# Substitutions in a minibinder against a UbiD family decarboxylase

The target is a UbiD family decarboxylase from Nitrososphaerota, possibly just one domain of it.

Target sequence: MSQIEAQYNEFTNAITQTVSNVDVNLLVKMMYLERKLPDAPPMVELVVDYNSGTNMQNKSEAIRAKYGFPMNVGEHGLTLVGQMGVPLVEEISKDRDIHFISGKATPASY

Starting binder: DDDSEEFAEDAISAIIEKFRDAGGSGSLSSVFDAALDLMYRSIHEKFGDDEAPDRFMEEFDEAIDDLADDDDFTVKKLFEILVEALEEFVEALS

The predicted pose of the binder on its target:
Amino acid sequence: MSQIEAQYNEFTNAITQTVSNVDVNLLVKMMYLERKLPDAPPMVELVVDYNSGTNMQNKSEAIRAKYGFPMNVGEHGLTLVGQMGVPLVEEISKDRDIHFISGKATPASY
Amino acid sequence: DDDSEEFAEDAISAIIEKFRDAGGSGSLSSVFDAALDLMYRSIHEKFGDDEAPDRFMEEFDEAIDDLADDDDFTVKKLFEILVEALEEFVEALS
């Protein structure tokens, strides 16, 4: 393993130890975009996959009540679209019924 | 070359330690900002020049803006750009 690859792995592991169920590529891109425009959170399409047996109606209602994002609700997850920052994704990720969170981020003024 | 590689490795190791130390407290965004501040200060201490960190950050931001426009953004590509930029920057100023 090259030294650069070892450092890359250590970096990604350090992040996943804090937030273990979120795509690290999404998080780091969001952090970069937030740094560039601190008062304008990036536009994010967040894909939230829940564990089997999760009541998706209850989860979607809770998220809509708390955050108010447009969403599509599927059999095993939901997709949120809106301006959001890393702290909001971290907060969502703390729900133990969530298996994995992924998505895409673009600059807000786009 | 050997000195520029060592500087890049040390700076990146300091960033990684910052994320490790953040376990269970604060947001990742605030840890990320602190890690970049640490890198900024490391460049300042290396060169003793207030403008060197600003020039590095401007060049790095330009390279990352090109990557961020690409749908294929990955931490691996970001890390490769960071390492190369640090090594080239140190070599250019040595």

All structures and binding outcomes here are computational predictions, and none comes from an assay.

## 1. Ser13 and Asp49

The first step puts glycine in place of Ser13, which hydrogen-bonds from helix 1 to target Gln7, and serine in place of Asp49, a loop residue without steady target contact. Relative to the parent (the best design so far), the predicted interaction is neither stronger nor weaker. Gly13 only grazes Gln7, suggesting that the hydrogen bond is dispensable. The parent stays.

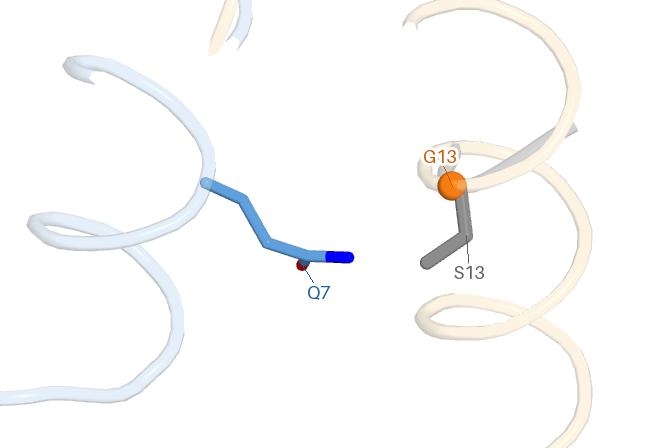
Glycine in place of Ser13 near target Gln7, with the old side chain gray, the new orange and target residues blue. These views use one predicted model apiece and draw its polar contacts as dashes; the description keeps to bonds found in a majority of the models.

## 2. Phe19 and Ile64

Methionine goes in place of Phe19, which packs from helix 1 against target Phe11 and Ile15, and valine in place of Ile64, on helix 3 against target Tyr32. The binder is predicted to bind as before. Met19 keeps Phe11 but loses Ile15, and Val64 still reaches Tyr32. Both remain hydrophobic, which may explain the tolerance. Neither is carried forward.

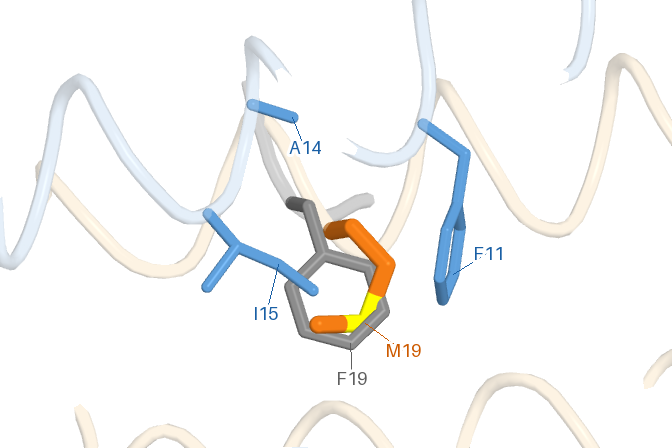
Methionine in place of Phe19, with target Phe11, Ala14 and Ile15.

## 3. Ile12 and Asp33

Here we have arginine in place of Ile12, which lies against target Gln7, and leucine in place of Asp33, which brushes target Arg35 from helix 2. In the model, the pair appears to compromise binding severely. No reliable pose emerges. Crowding a long cation into the interface could be responsible, as could removing an acid near Arg35.

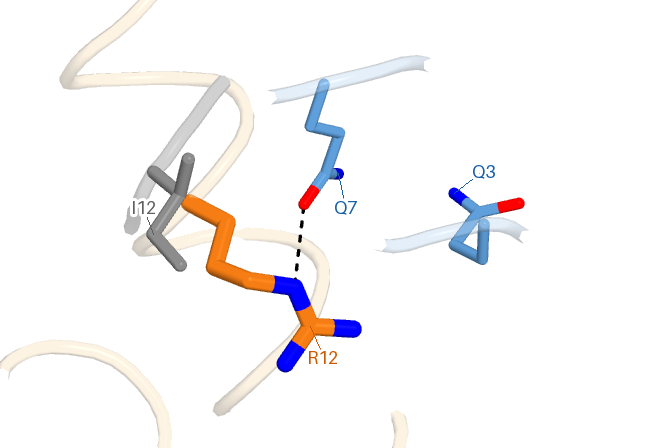
Arginine in place of Ile12, with target Gln3 and Gln7.

## 4. Met57, Asp65 and Lys76

Phenylalanine goes in place of Met57, which grazes target Arg35, and asparagine in place of Asp65, which hydrogen-bonds to target Tyr32 and pairs with target Lys36; both sit on helix 3. Glutamine replaces Lys76, on helix 4 against target Tyr8. The predicted interaction is weaker than the parent's. The binder cannot be placed confidently, so the loss of Asp65's charge is only one suspect.

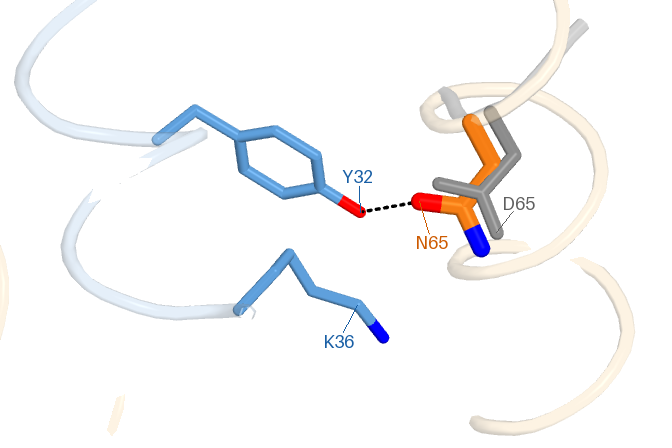
Asparagine in place of Asp65, with target Tyr32 and Lys36.

## 5. Ser13 and Leu78

This step puts asparagine in place of Ser13, the partner of target Gln7, and phenylalanine in place of Leu78, which just reaches target Val28 from helix 4. The binder is predicted to bind more tightly. Asn13 keeps the hydrogen bond and Phe78 packs onto Val28, while binder Phe19 gains target Met31 and binder Phe32 gains target Arg35. Fuller hydrophobic packing is plausible, though neither substitution is tested alone. This becomes the parent.

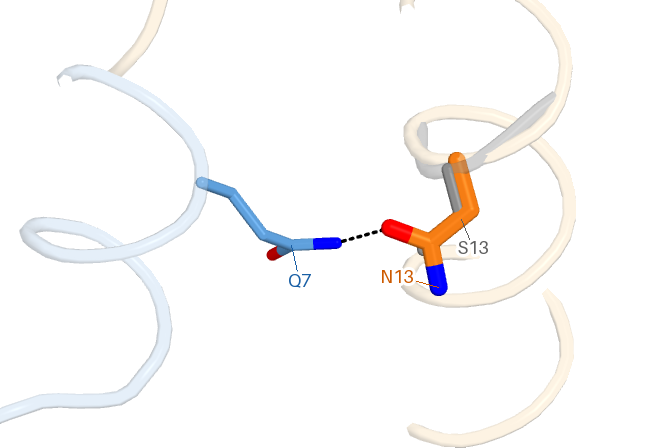
Asparagine in place of Ser13 beside target Gln7.

## 6. Ile15 and Gly24

Threonine goes in place of Ile15, on helix 1 against target Phe11, and aspartate in place of Gly24, a loop residue skimming target Thr18. The computed effect is to compromise binding. Thr15 scarcely reaches Phe11, and Asp24 finds no steady partner. A smaller, more polar side chain probably covers the ring poorly, although the loop may also miss its glycine.

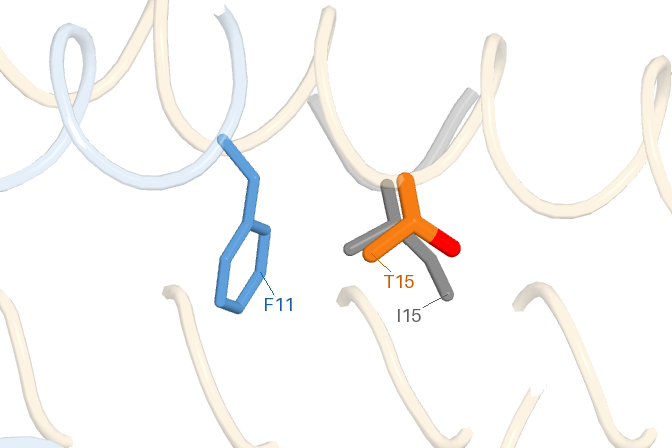
Threonine in place of Ile15 beside target Phe11.

## 7. Phe19, Phe32 and Phe73

Alanine goes in place of Phe19, which touches target Phe11, Ile15 and Met31. Tyrosine replaces Phe32, on helix 2 against target Met31, Tyr32 and Arg35, and methionine replaces Phe73, a loop residue on target Val28 and Lys29. The predicted interaction is far weaker than the parent's. There is no dependable pose to inspect, but alanine presumably leaves a large hydrophobic gap, and the other substitutions may add to the cost.

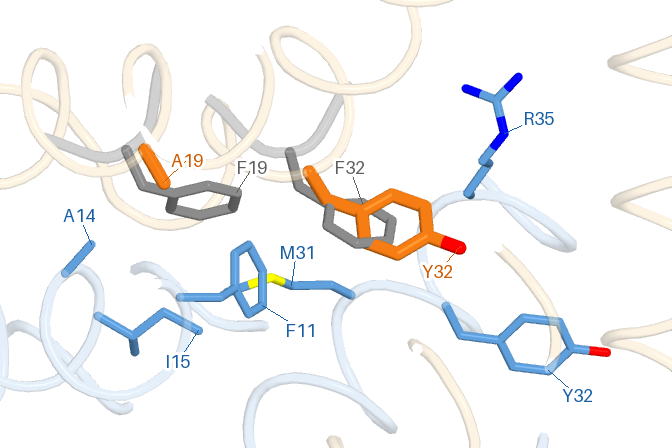
Tyrosine in place of Phe32 and alanine in place of Phe19, with target Phe11, Ala14, Ile15, Met31, Tyr32 and Arg35.

## 8. Ile16 and Phe32

Next come serine in place of Ile16, which rests on target Gln7, Glu10 and Phe11, and glutamine in place of Phe32, against target Met31, Tyr32 and Arg35. The binder is expected to bind more loosely. Ser16 hardly reaches its old partners, and Gln32 holds only Met31, adding a hydrogen bond to its backbone. That bond apparently cannot repay the lost nonpolar surface.

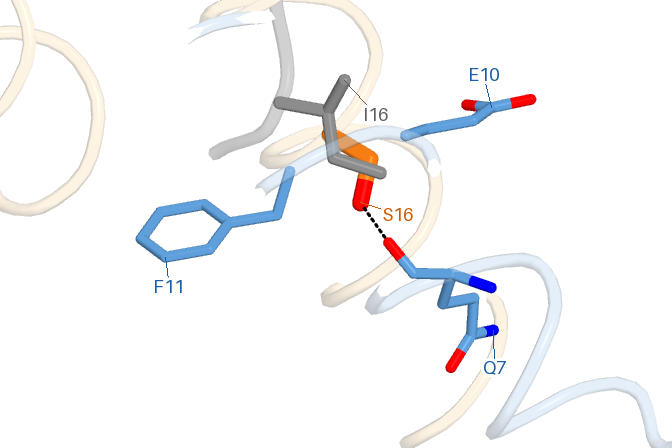
Serine in place of Ile16, with target Gln7, Glu10 and Phe11.

## 9. Ile12 and Glu80

Asparagine goes in place of Ile12, against target Gln7, and serine in place of Glu80, on helix 4 without steady target contact. In the model, this appears to compromise binding badly. Asn12 still touches Gln7, but binder Glu9 loses its hydrogen bonds to target Gln3 and Gln7. Together with step 3, this hints that helix 1 needs a hydrophobe here to seat properly.

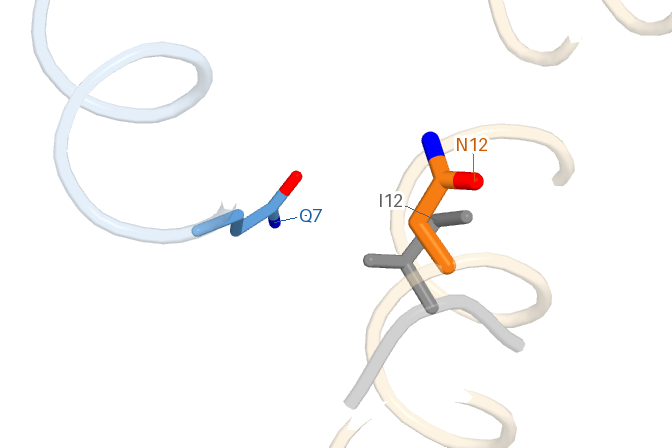
Asparagine in place of Ile12 beside target Gln7.

## 10. Leu28 and Asp61

Glutamate goes in place of Leu28, which packs from helix 2 on target Thr18, Leu27, Val86 and Glu90. Asparagine replaces Asp61, which makes a backbone hydrogen bond with target Tyr32 and a salt bridge with target Arg35. The predicted interaction is much weaker than the parent's. Glu28 sits against target Met31 and Val86, close to Glu90, while Asn61 loses both bonds. Repulsion between acids and the missing salt bridge probably both matter.

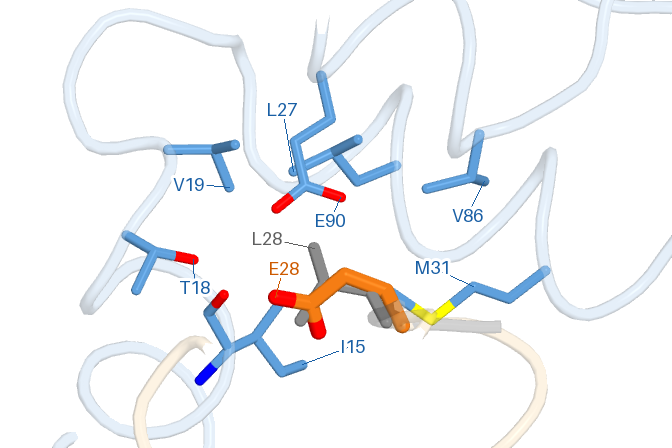
Glutamate in place of Leu28, with target Ile15, Thr18, Val19, Leu27, Met31, Val86 and Glu90.

## 11. Asn13 and Phe19

We now have tryptophan in place of Asn13, bonded to target Gln7, and histidine in place of Phe19, on target Phe11, Ile15 and Met31. Predicted binding becomes looser. Trp13 lies on Gln7 and target Glu10 without the hydrogen bond, and His19 trades Met31 for target Ala14. Since glycine at 13 and methionine at 19 are tolerated, I suspect tryptophan's bulk or histidine's polarity.

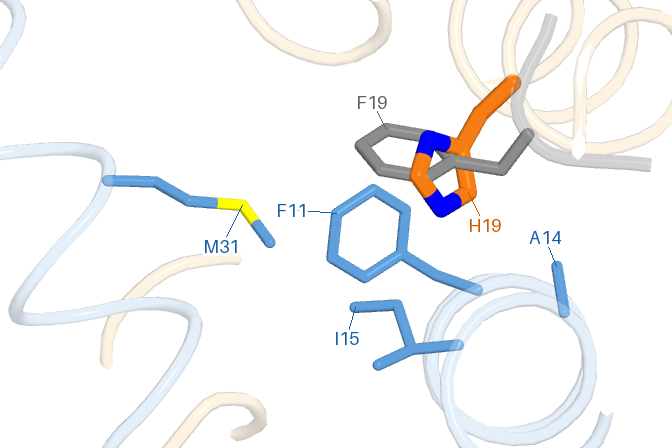
Histidine in place of Phe19, with target Phe11, Ala14, Ile15 and Met31.

## 12. Ile15, Phe79 and Glu80

Valine goes in place of both Ile15, on target Phe11, and Phe79, which spans target Ile4, Gln7, Tyr8 and Phe11 from helix 4. Arginine replaces Glu80, which has no steady partner. The set appears to compromise binding in the model. Val15 merely grazes Phe11, Val79 retains only Phe11, and Arg80 brushes Ile4. The valines seem too short to cover this aromatic face.

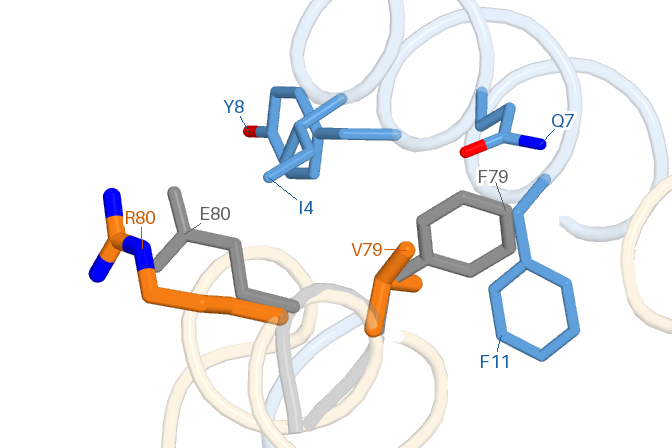
Valine in place of Phe79 and arginine in place of Glu80, with target Ile4, Gln7, Tyr8 and Phe11.

## 13. Asp61 and Phe73

Lysine goes in place of Asp61, the partner of target Tyr32 and Arg35, and isoleucine in place of Phe73, on target Val28 and Lys29. Relative to the parent, the predicted interaction is far weaker. The pose is uncertain, but lysine would put positive charge beside Arg35, and isoleucine lacks the ring's reach.

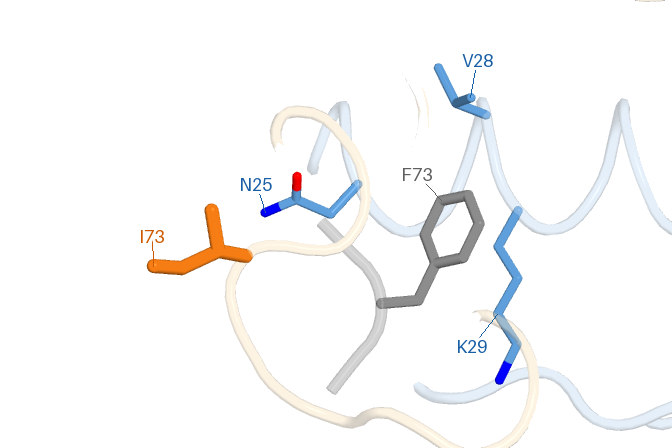
Isoleucine in place of Phe73, overlaid on the parent's pose, with target Asn25, Val28 and Lys29.

## 14. Glu9 and Ile64

Valine goes in place of Glu9, which packs against and hydrogen-bonds to target Gln3 from helix 1, with a backbone bond to target Gln7. Valine also replaces Ile64, on target Tyr32. The binder is expected to bind more tightly. Val9 keeps the packing and backbone bond but drops the bond to Gln3, and Val64 stays on Tyr32. These contacts do not explain the gain. Both substitutions enter the parent.

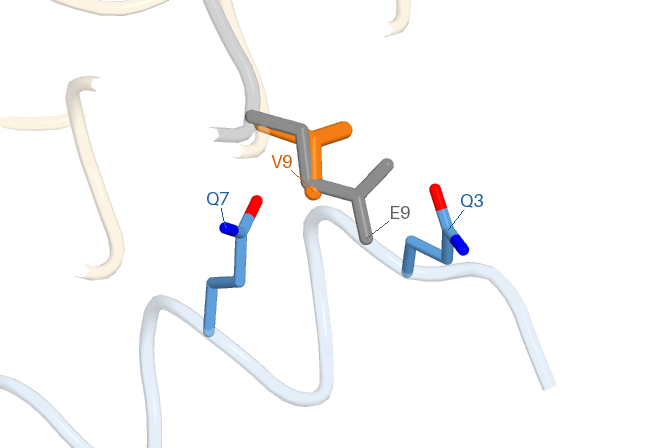
Valine in place of Glu9, with target Gln3 and Gln7.

## 15. Asn13, Ser27 and Leu36

Arginine goes in place of Asn13, bonded to target Gln7. On helix 2, asparagine replaces Ser27, which skims target Pro87 and Glu90, and lysine replaces Leu36, on target Arg35. The computed effect is a severe loss of binding. Arg13 touches Gln7 without the bond, Asn27 grazes Glu90, and the binder's new Lys36 sits close to Arg35. Repulsion there is a likely contributor.

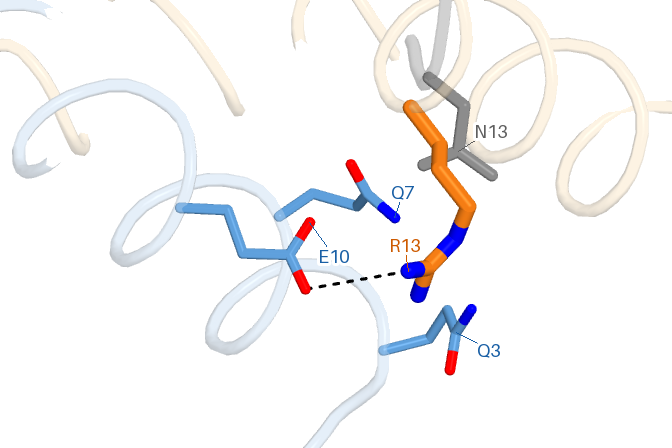
Arginine in place of Asn13, with target Gln3, Gln7 and Glu10.

## 16. Phe32 and Glu87

Isoleucine goes in place of Phe32, against target Met31, Tyr32 and Arg35, and leucine in place of Glu87, which brushes target Ile4 from helix 4. The predicted interaction is weaker than the parent's. Ile32 loses Arg35, Leu87 just reaches target Met1, and binder Ser29 loses its hydrogen bond to target Glu34. Hydrophobicity alone may be insufficient at 32, where a flat ring can lie along the arginine.

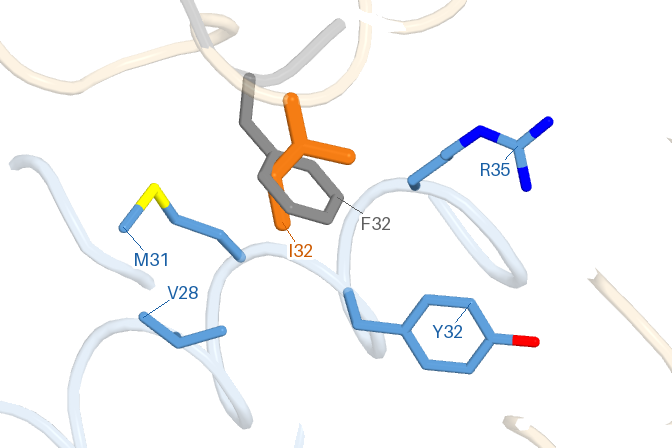
Isoleucine in place of Phe32, with target Val28, Met31, Tyr32 and Arg35.

## 17. Asn13, Phe19 and Leu36

Serine returns in place of Asn13, beside target Gln7. Threonine replaces Phe19, on target Phe11, Ile15 and Met31, and tyrosine replaces Leu36, on target Arg35. The binder is predicted to bind far more loosely. Ser13 and Tyr36 preserve their contacts, but Thr19 reaches only Phe11 and target Ala14. Underfilling at 19 is the likeliest explanation, consistent with step 7.

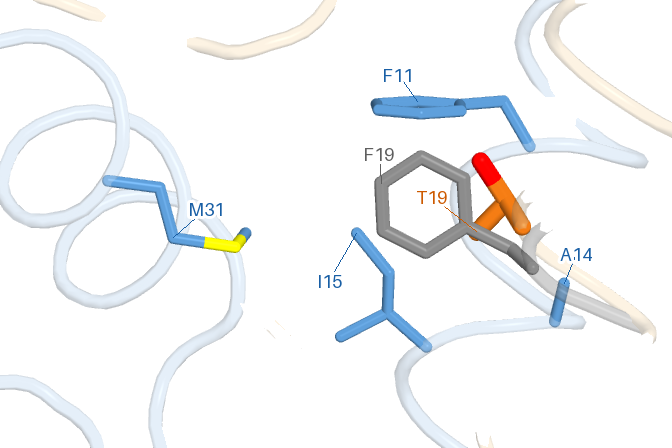
Threonine in place of Phe19, with target Phe11, Ala14, Ile15 and Met31.

## 18. Gly23, Leu36 and Asp69

Proline goes in place of Gly23, a loop residue with no steady partner, and methionine in place of Leu36, on target Arg35. Glutamate replaces Asp69, which grazes target Pro107 from helix 3. In the model, these appear to boost binding. Pro23 brushes target Thr18, Met36 stays on Arg35, and Glu69 has no steady contact. Proline may stiffen the loop, but the contacts single out no cause. All three join the parent.

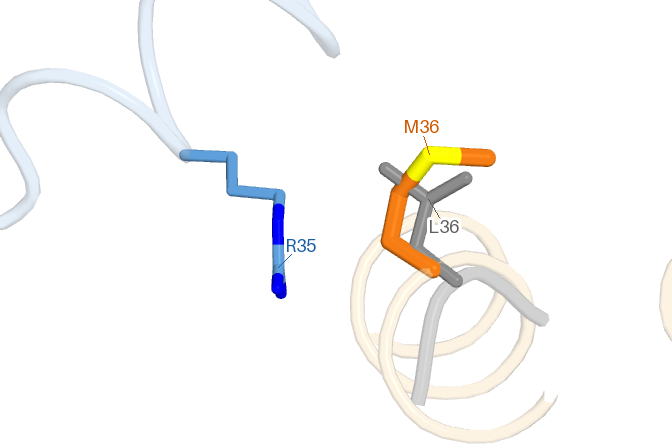
Methionine in place of Leu36 beside target Arg35.

## 19. Glu5 and Glu87

Phenylalanine goes in place of Glu5, on helix 1 without steady target contact, and alanine in place of Glu87, which skims target Ile4. The predicted interaction is far weaker than the parent's. Neither new residue engages the target, and binder Ile15 slips off target Phe11. So small a change in contacts leaves the size of the loss unexplained.

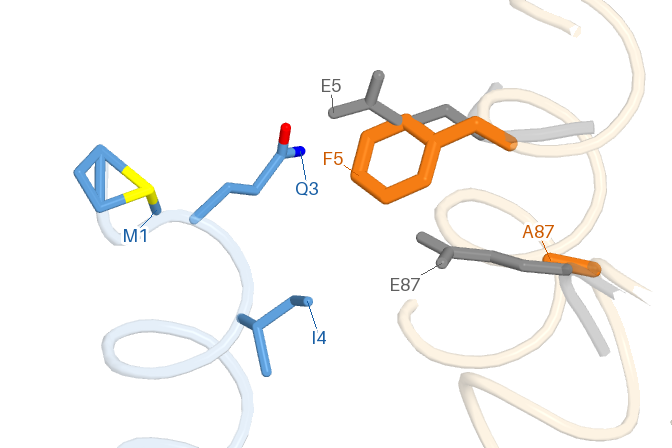
Phenylalanine in place of Glu5 and alanine in place of Glu87, with target Met1, Gln3 and Ile4.

## What this target asks of a binder

The best design comes from step 18 and carries Val9, Asn13, Pro23, Met36, Val64, Glu69 and Phe78. It has a confidently modelled interface and is predicted to bind far better than the starting binder.

Final binder: DDDSEEFAVDAINAIIEKFRDAPGSGSLSSVFDAAMDLMYRSIHEKFGDDEAPDRFMEEFDEAVDDLAEDDDFTVKKFFEILVEALEEFVEALS

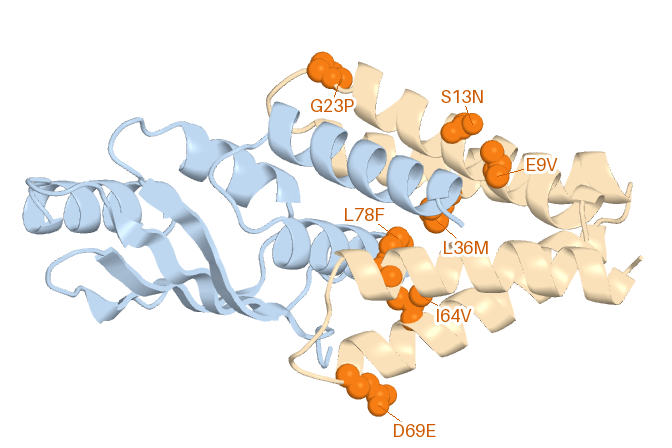
The final complex, with the target pale blue, the binder pale orange and side chains that differ from the start as orange spheres.

Every step combines substitutions, so individual preferences remain inferences. The predictions favor generous hydrophobic cover of the target helix bearing Gln7 and Phe11, supplied by binder Ile12, Ile15, Ile16, Phe19 and Phe79. Methionine is tolerated at 19, and a modest side chain such as asparagine suits 13.

Along the target's stretch from Val28 to Arg35, the models favor phenylalanine at binder positions 32, 73 and 78, with uncharged aliphatic side chains at 36 and 64. Binder Leu28 suits the patch around target Val86. Acids belong near the target's basic residues: in the final model, binder Asp33 and Asp37 pair with Arg35 and Asp65 with Lys36, while Asp61 bonds to target Tyr32.

The predictions disfavor small or polar replacements in the hydrophobic patches, positive charge near target Arg35, and negative charge near target Glu90.